The target is nitrogen regulatory protein P-II.

Target sequence: MKLVTAVIKPFKLDEVREALSALGVQGLTVTEVKGFGRQKGQTEIYRGAEYMVSFLPKVKLEVAITDNLVDQVVEAITKTAQTGKIGDGKIFVLDVSQAVRIRTGETGDDAL

Starting nanobody, numbered sequentially: EVQLVESGGGLVQAGGSLRLSCVASGITIEDNITAWYRQPPGNERDWVATIHKDKGNYADSVKGRFTVSRDNAKNTLYLQMNSLEPEDTATYYCWDLDERIWGQGTLVTVSS

Co-folded model of the target and the binder:
Amino acid sequence: MKLVTAVIKPFKLDEVREALSALGVQGLTVTEVKGFGRQKGQTEIYRGAEYMVSFLPKVKLEVAITDNLVDQVVEAITKTAQTGKIGDGKIFVLDVSQAVRIRTGETGDDAL
Amino acid sequence: EVQLVESGGGLVQAGGSLRLSCVASGITIEDNITAWYRQPPGNERDWVATIHKDKGNYADSVKGRFTVSRDNAKNTLYLQMNSLEPEDTATYYCWDLDERIWGQGTLVTVSS
């Protein structure tokens, strides 16, 4: 079992969600976040100095999946979230040592 | 022009089998994420199956009965439906992630 976490541009959320639904992925957690990285916000030159906007709005997606879906999920997120510009975000894939469905006590892949 | 055209629907008795086809034109589906959906009468469109890089994913309601496949030479997506039940009655659509388009649909009716 893997946890796939992706930080993406907010306006790509619906496209990514649709793509994940097409892979049979139904459980998805979305968190609104602010990002700071290599993406420069609006750059403005004032008295020879460059100003940068510090944090930009992003959304974080989290989805737990079986190992066999990882490549498909990563490709689907990449294809749909990508604009080709700085700030498209990143995907991280983490090992899940334990998963429990709270309602039923089902564990591992059965908790999905 | 990009098109998806479904065929192979019809009337079948419970326990029977059908094979649906989706012929793509204007795109190459070889490595695309492509999917089958169905819309039961009076209900919303539900996800059925997806294929990506020859790996199939299935809704729980059809696992073990339906098989999604692709013939790259014919640029055609297939859905083999076995052990059909009346609850499988629906209009079946194919869908492509890259173009985000639907076909016209093919009606499947499963009688008792």

All structures and binding outcomes here are computed, not measured.

Round 1. What does Ala35Tyr do in the binder's CDR1? The starting design has no reliable modelled placement, so alanine has no known partner.

Prediction: The variant underperforms in silico. It too lacks a clear binding mode, so contacts cannot explain the loss.

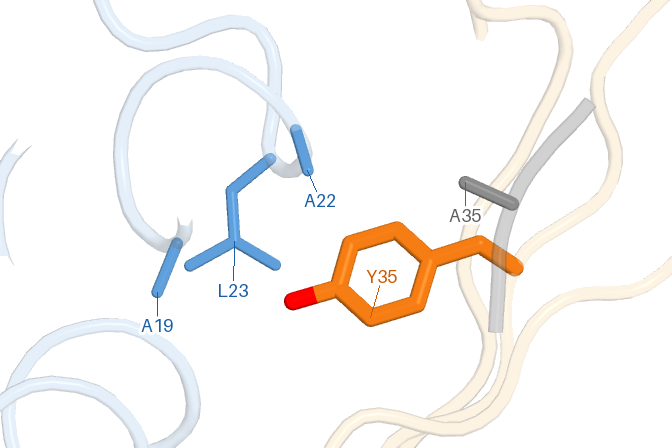
Ala35Tyr near target Ala19, Ala22 and Leu23, with the old side chain gray, the new one orange and target residues blue. The close-ups each come from a single predicted structure, whose polar contacts are dashed; only those that persist from model to model count as bonds in the text.

Round 2. How does Asp31Asn fare, removing a negative charge with no established partner from CDR1?

Prediction: It roughly ties with the parent sequence in silico. Placement stays uncertain, and Asp31 is kept.

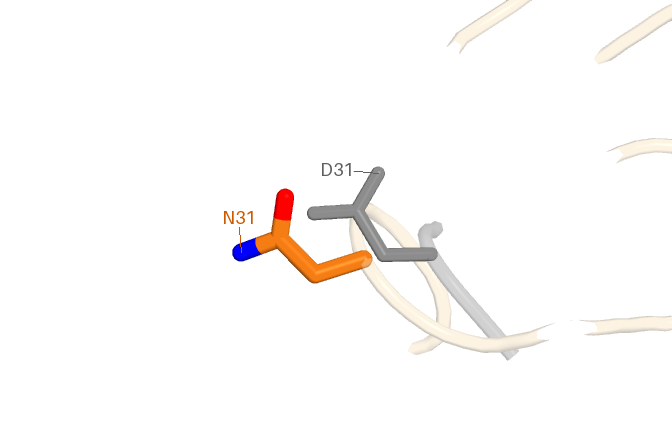
Asp31Asn, with no target residue close enough to draw.

Round 3. Does Arg100Lys matter in CDR3, where arginine's contacts are unresolved?

Prediction: Performance in silico is about level. The replacement preserves the positive charge and settles no pose, so Arg100 stays.

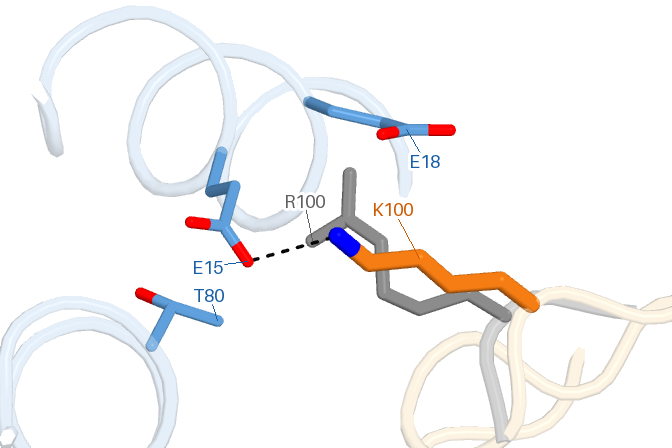
Arg100Lys near target Glu15, Glu18 and Thr80.

Round 4. What about Leu97Arg, which charges a hydrophobic CDR3 position whose partners are unknown?

Prediction: Arginine underperforms leucine in silico. No trustworthy pose emerges to show why.

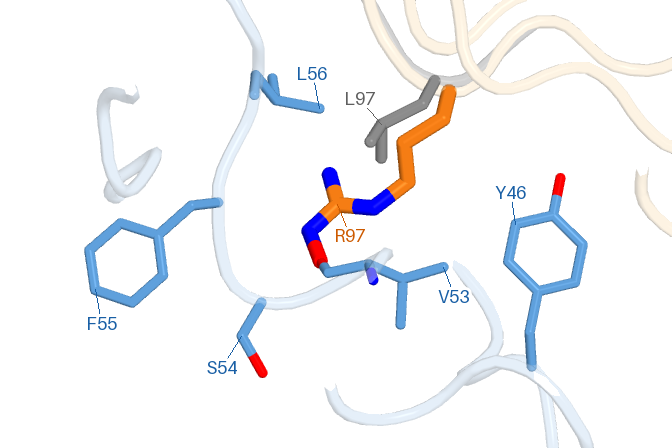
Leu97Arg near target Tyr46, Val53, Phe55 and Leu56, with the old binder overlaid on the new pose.

Round 5. How does Leu97Tyr, an aromatic replacement at the same position, compare?

Prediction: This also underperforms in silico, with its placement unresolved. The original leucine remains.

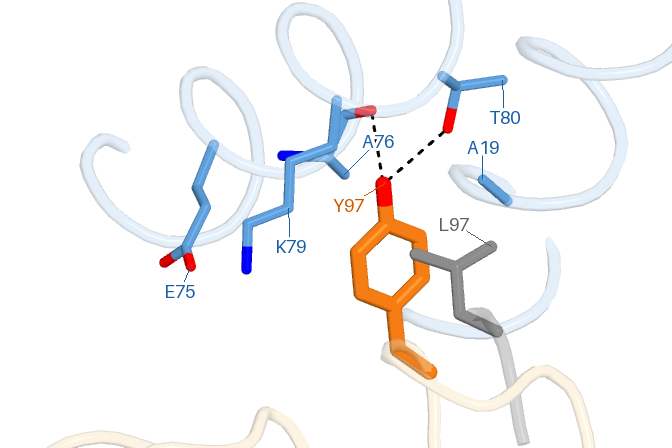
Leu97Tyr near target Ala19, Ala76, Lys79 and Thr80.

Round 6. What comes of Thr50Ile/Asn57Thr/Leu97Trp, changing CDR2 and CDR3 residues that have no defined contacts?

Prediction: Together they underperform in silico. The pose is still uncertain, and no single replacement can be blamed.

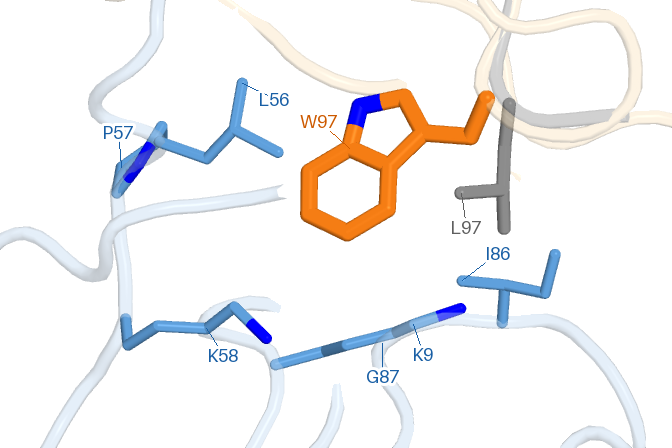
Leu97Trp near target Lys9, Leu56, Pro57 and Lys58, with the old binder overlaid on the new pose.

Round 7. What does Thr50Ile do alone, trading a hydroxyl with no known partner for hydrocarbon?

Prediction: The parent sequence outperforms it in silico. The hydroxyl may be useful, but there is no dependable structure to confirm that.

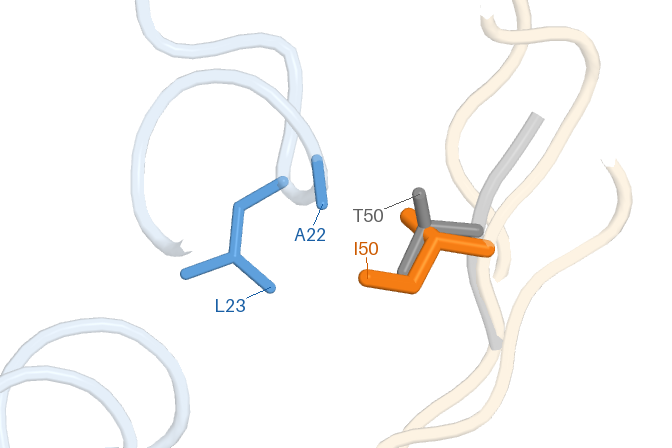
Thr50Ile near target Ala22 and Leu23.

Round 8. How does His52Tyr fare in CDR2, where histidine has no assignable contacts?

Prediction: Tyrosine outperforms histidine in silico and enters the parent sequence. A credible pose appears, with Tyr52 lying against target Glu75 and hydrogen bonding through its backbone to target Gln72. The larger ring may help seat the loop on this helix.

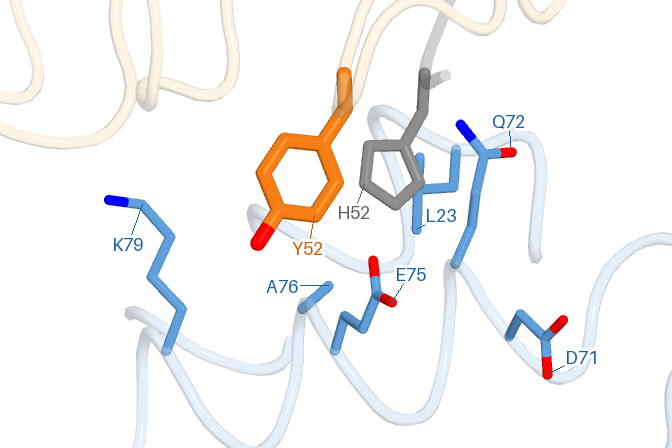
His52Tyr near target Leu23, Gln72, Glu75 and Ala76.

Round 9. What follows from Asp98Trp in CDR3, where aspartate forms a salt bridge with target Lys79?

Prediction: The replacement underperforms in silico. Tryptophan rests against that lysine but cannot pair with its charge, the likely cost. Binder Ile33 gains contact with target Leu23, while binder Leu97 loses target Thr80.

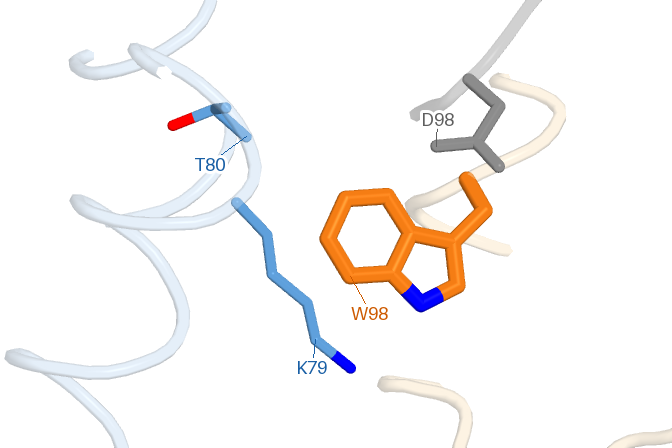
Asp98Trp near target Lys79 and Thr80.

Round 10. What does Asp54Phe do at a CDR2 position that makes no lasting contact?

Prediction: In silico, it underperforms the parent sequence. Phenylalanine finds no stable partner either, so contacts leave the loss unexplained.

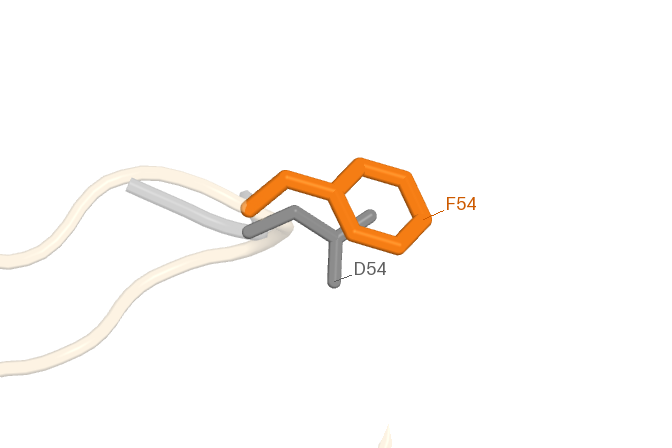
Asp54Phe, with the old binder overlaid on the new pose and no target residue close enough to draw.

Round 11. And Lys55Gly, next door? Lysine hydrogen bonds to the backbone of target Asn68, and meets target Gln72 through packing and its own backbone hydrogen bond.

Prediction: Glycine underperforms in silico. It keeps none of these contacts steadily, which probably accounts for the drop.

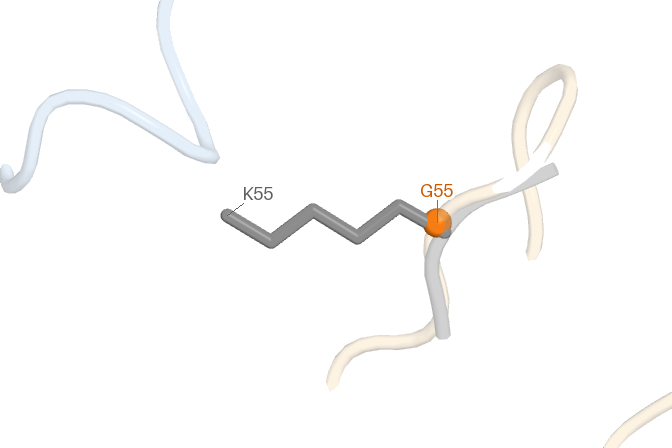
Lys55Gly, with the old binder overlaid on the new pose and no target residue close enough to draw.

Round 12. What happens with Tyr52Thr/Asp54Phe/Lys55Gly? In the parent sequence, Tyr52 touches target Gln72 and Glu75, Asp54 has no steady partner, and Lys55 holds target Asn68 and Gln72.

Prediction: The trio outperforms by a wide margin in silico and becomes the parent sequence. Thr52 packs and hydrogen bonds with target Gln72, which Gly55 only grazes, and Phe54 lies across target Asp71, Gln72 and Glu75. Binder Lys53 gains a salt bridge to target Glu75, and binder Ile33 and Asp98 add packing on target Glu75 and Lys79 respectively. Binder Arg100 loses target Glu15 and Glu18.

Two of these replacements lost ground alone, so they seem to depend on context. Perhaps a smaller residue at 52 and a flexible glycine let the ring reach the helix. Tyr52Thr is not tested alone, so the credit stays shared.

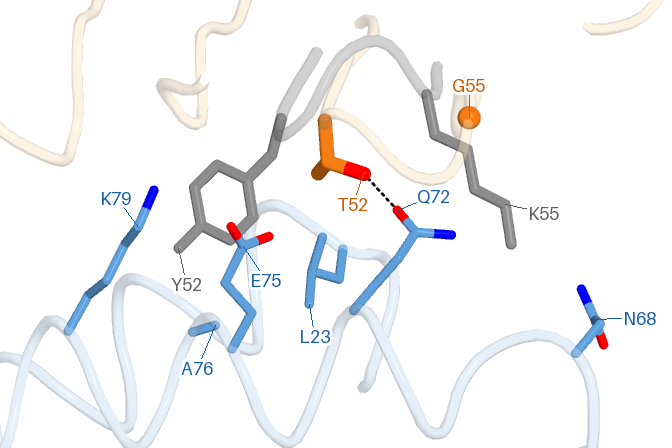
Tyr52Thr and Lys55Gly near target Asn68, Gln72, Glu75 and Ala76.

Round 13. How does Thr52Gln fare, lengthening the side chain that packs and hydrogen bonds with target Gln72?

Prediction: It underperforms heavily in silico, and the pose becomes unreliable. Glutamine can hydrogen bond too, so the remodelled loop may need threonine's compact shape.

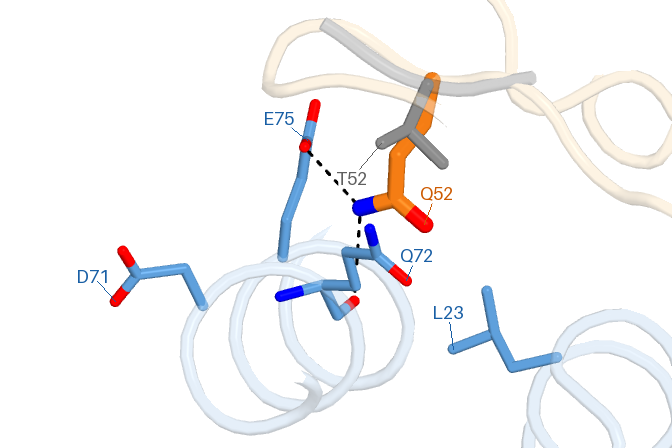
Thr52Gln near target Leu23, Asp71, Gln72 and Glu75.

Round 14. What does Gly56Thr do, adding a side chain where CDR2 has no persistent contact?

Prediction: Threonine outperforms glycine in silico and is carried forward. It only brushes target Gln72, too little to explain the gain, though it might stiffen the loop.

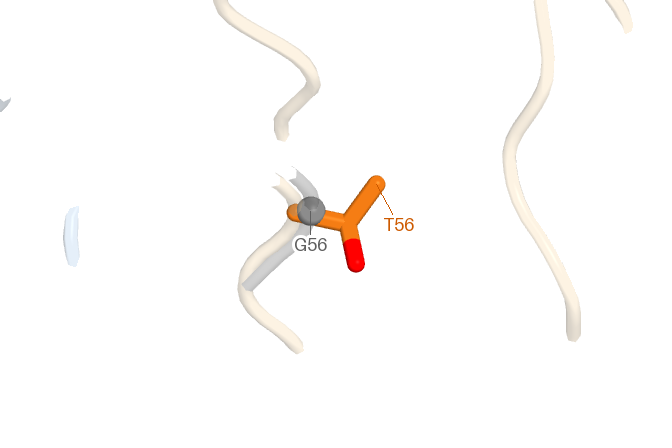
Gly56Thr, with no target residue close enough to draw.

Round 15. What about Thr52Leu/Asn57His/Asp98Glu? Thr52 and Asn57 both hydrogen bond to target Gln72, Asn57 also touches target Leu23, and Asp98 packs and pairs with target Lys79.

Prediction: This combination falls far short, underperforming in silico with no credible pose left. Leucine cannot make threonine's side-chain hydrogen bond, but any of the three replacements could contribute.

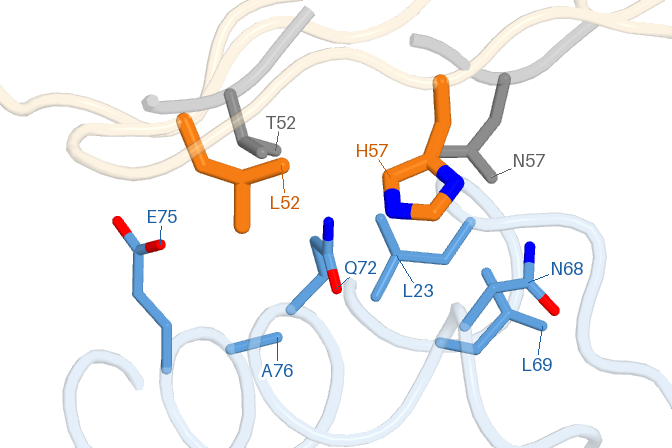
Asn57His and Thr52Leu near target Leu23, Leu69, Gln72 and Glu75.

Round 16. How does Asn57Ile compare, where asparagine leans on target Leu23 and hydrogen bonds to target Gln72?

Prediction: Isoleucine underperforms in silico. It nestles against target Leu23, Leu69 and Gln72, but the hydrogen bond goes, as does binder Ile33's contact with target Lys79. The extra hydrophobic contact apparently cannot compensate.

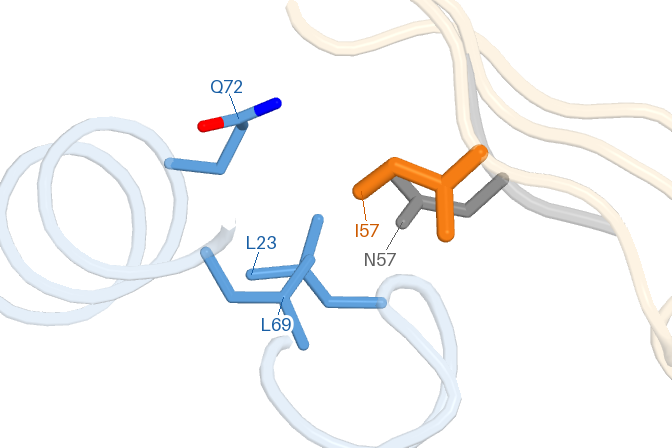
Asn57Ile near target Leu23, Leu69 and Gln72.

Round 17. What does Arg100Leu change? In the current parent sequence, arginine forms a salt bridge with target Glu15 and hydrogen bonds to the backbone of target Lys79, but sits near the like-charged target Lys12.

Prediction: The parent sequence outperforms this variant in silico. Leucine just skims target Glu15, suggesting that arginine's polar bonds outweigh the repulsion.

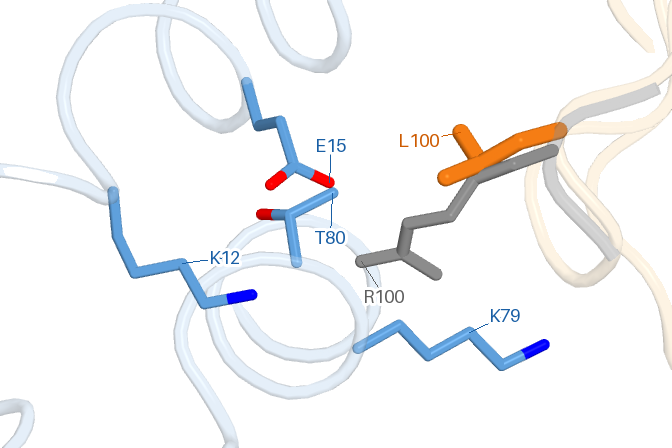
Arg100Leu near target Lys12, Glu15, Lys79 and Thr80.

Round 18. How do the conservative replacements Thr52Ser/Lys53Arg/Phe54Tyr fare? Thr52 bonds to target Gln72, Lys53 pairs with target Glu75, and Phe54 covers target Asp71, Gln72 and Glu75.

Prediction: The set underperforms sharply in silico. Arg53 and Tyr54 preserve their predecessors' contacts, but Ser52 hardly reaches target Gln72. Binder Asp31 and Ile33 lose target Lys79 and binder Asn57 loses target Leu23, while binder Leu97 gains target Ala76. Losing threonine's methyl group may loosen the fit, though this round does not isolate it.

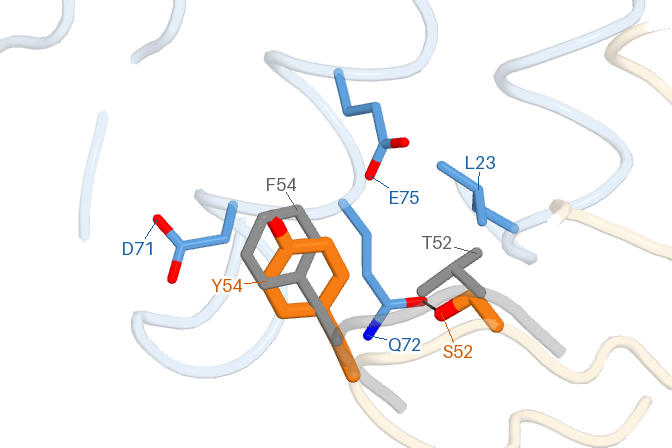
Phe54Tyr and Thr52Ser near target Leu23, Asp71, Gln72 and Glu75.

Round 19. What happens when Phe54Asp restores the original residue, removing the ring that lies on target Asp71, Gln72 and Glu75?

Prediction: The reversal underperforms in silico. Aspartate sits near the negative target Asp71 and Glu75, and binder Ile33 loses target Lys79. Repulsion and lost packing probably both matter, now that the loop brings this position against the helix.

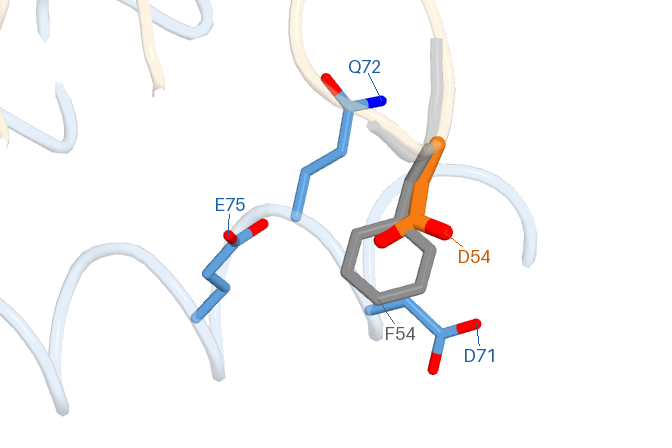
Phe54Asp near target Asp71, Gln72 and Glu75.

The best design comes from round 14 and carries His52Thr/Asp54Phe/Lys55Gly/Gly56Thr. It far outperforms the start in silico and has a confidently predicted interface.

Final sequence: EVQLVESGGGLVQAGGSLRLSCVASGITIEDNITAWYRQPPGNERDWVATITKFGTNYADSVKGRFTVSRDNAKNTLYLQMNSLEPEDTATYYCWDLDERIWGQGTLVTVSS

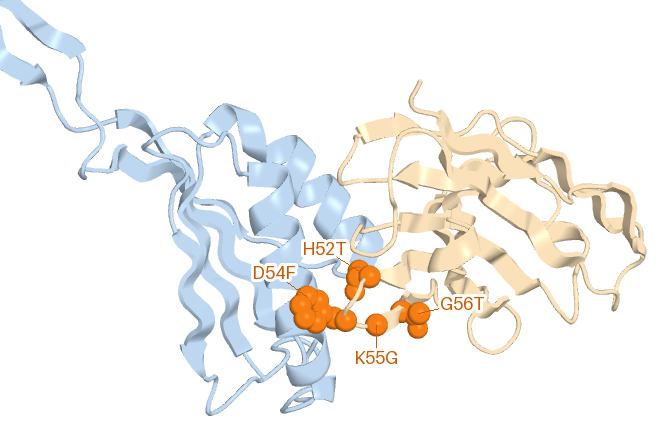
The final complex, with the target pale blue, the binder pale orange and side chains that differ from the start as orange spheres.

The predictions favor a binder whose CDR2 fits closely against the helix bearing target Asp71, Gln72 and Glu75. On the binder, that means compact Thr52 and polar Asn57 hydrogen bonding to the glutamine, positive Lys53 pairing with the glutamate, and an uncharged ring at 54. The ring is favored alongside Thr52 and Gly55, and threonine beats glycine at 56.

In CDR3, the predictions favor complementary charges: Asp98 for target Lys79 and Arg100 for target Glu15. Binder Ile33 and Leu97 add hydrophobic packing around target Lys79, which also hydrogen bonds to binder Asp31's backbone. Binder Trp47, Thr50 and Trp95 gather around target Ala22, the first two hydrogen bonding to its backbone, though neither tryptophan is varied here.

With this loop in place, the predictions argue against glutamine at binder position 52, negative charge at 54, and hydrophobic replacements that give up polar bonds at 57 or 100. Tryptophan at 98 is disfavored too, as, in the less certain starting design, are tyrosine at 35, isoleucine at 50, and arginine or tyrosine at 97.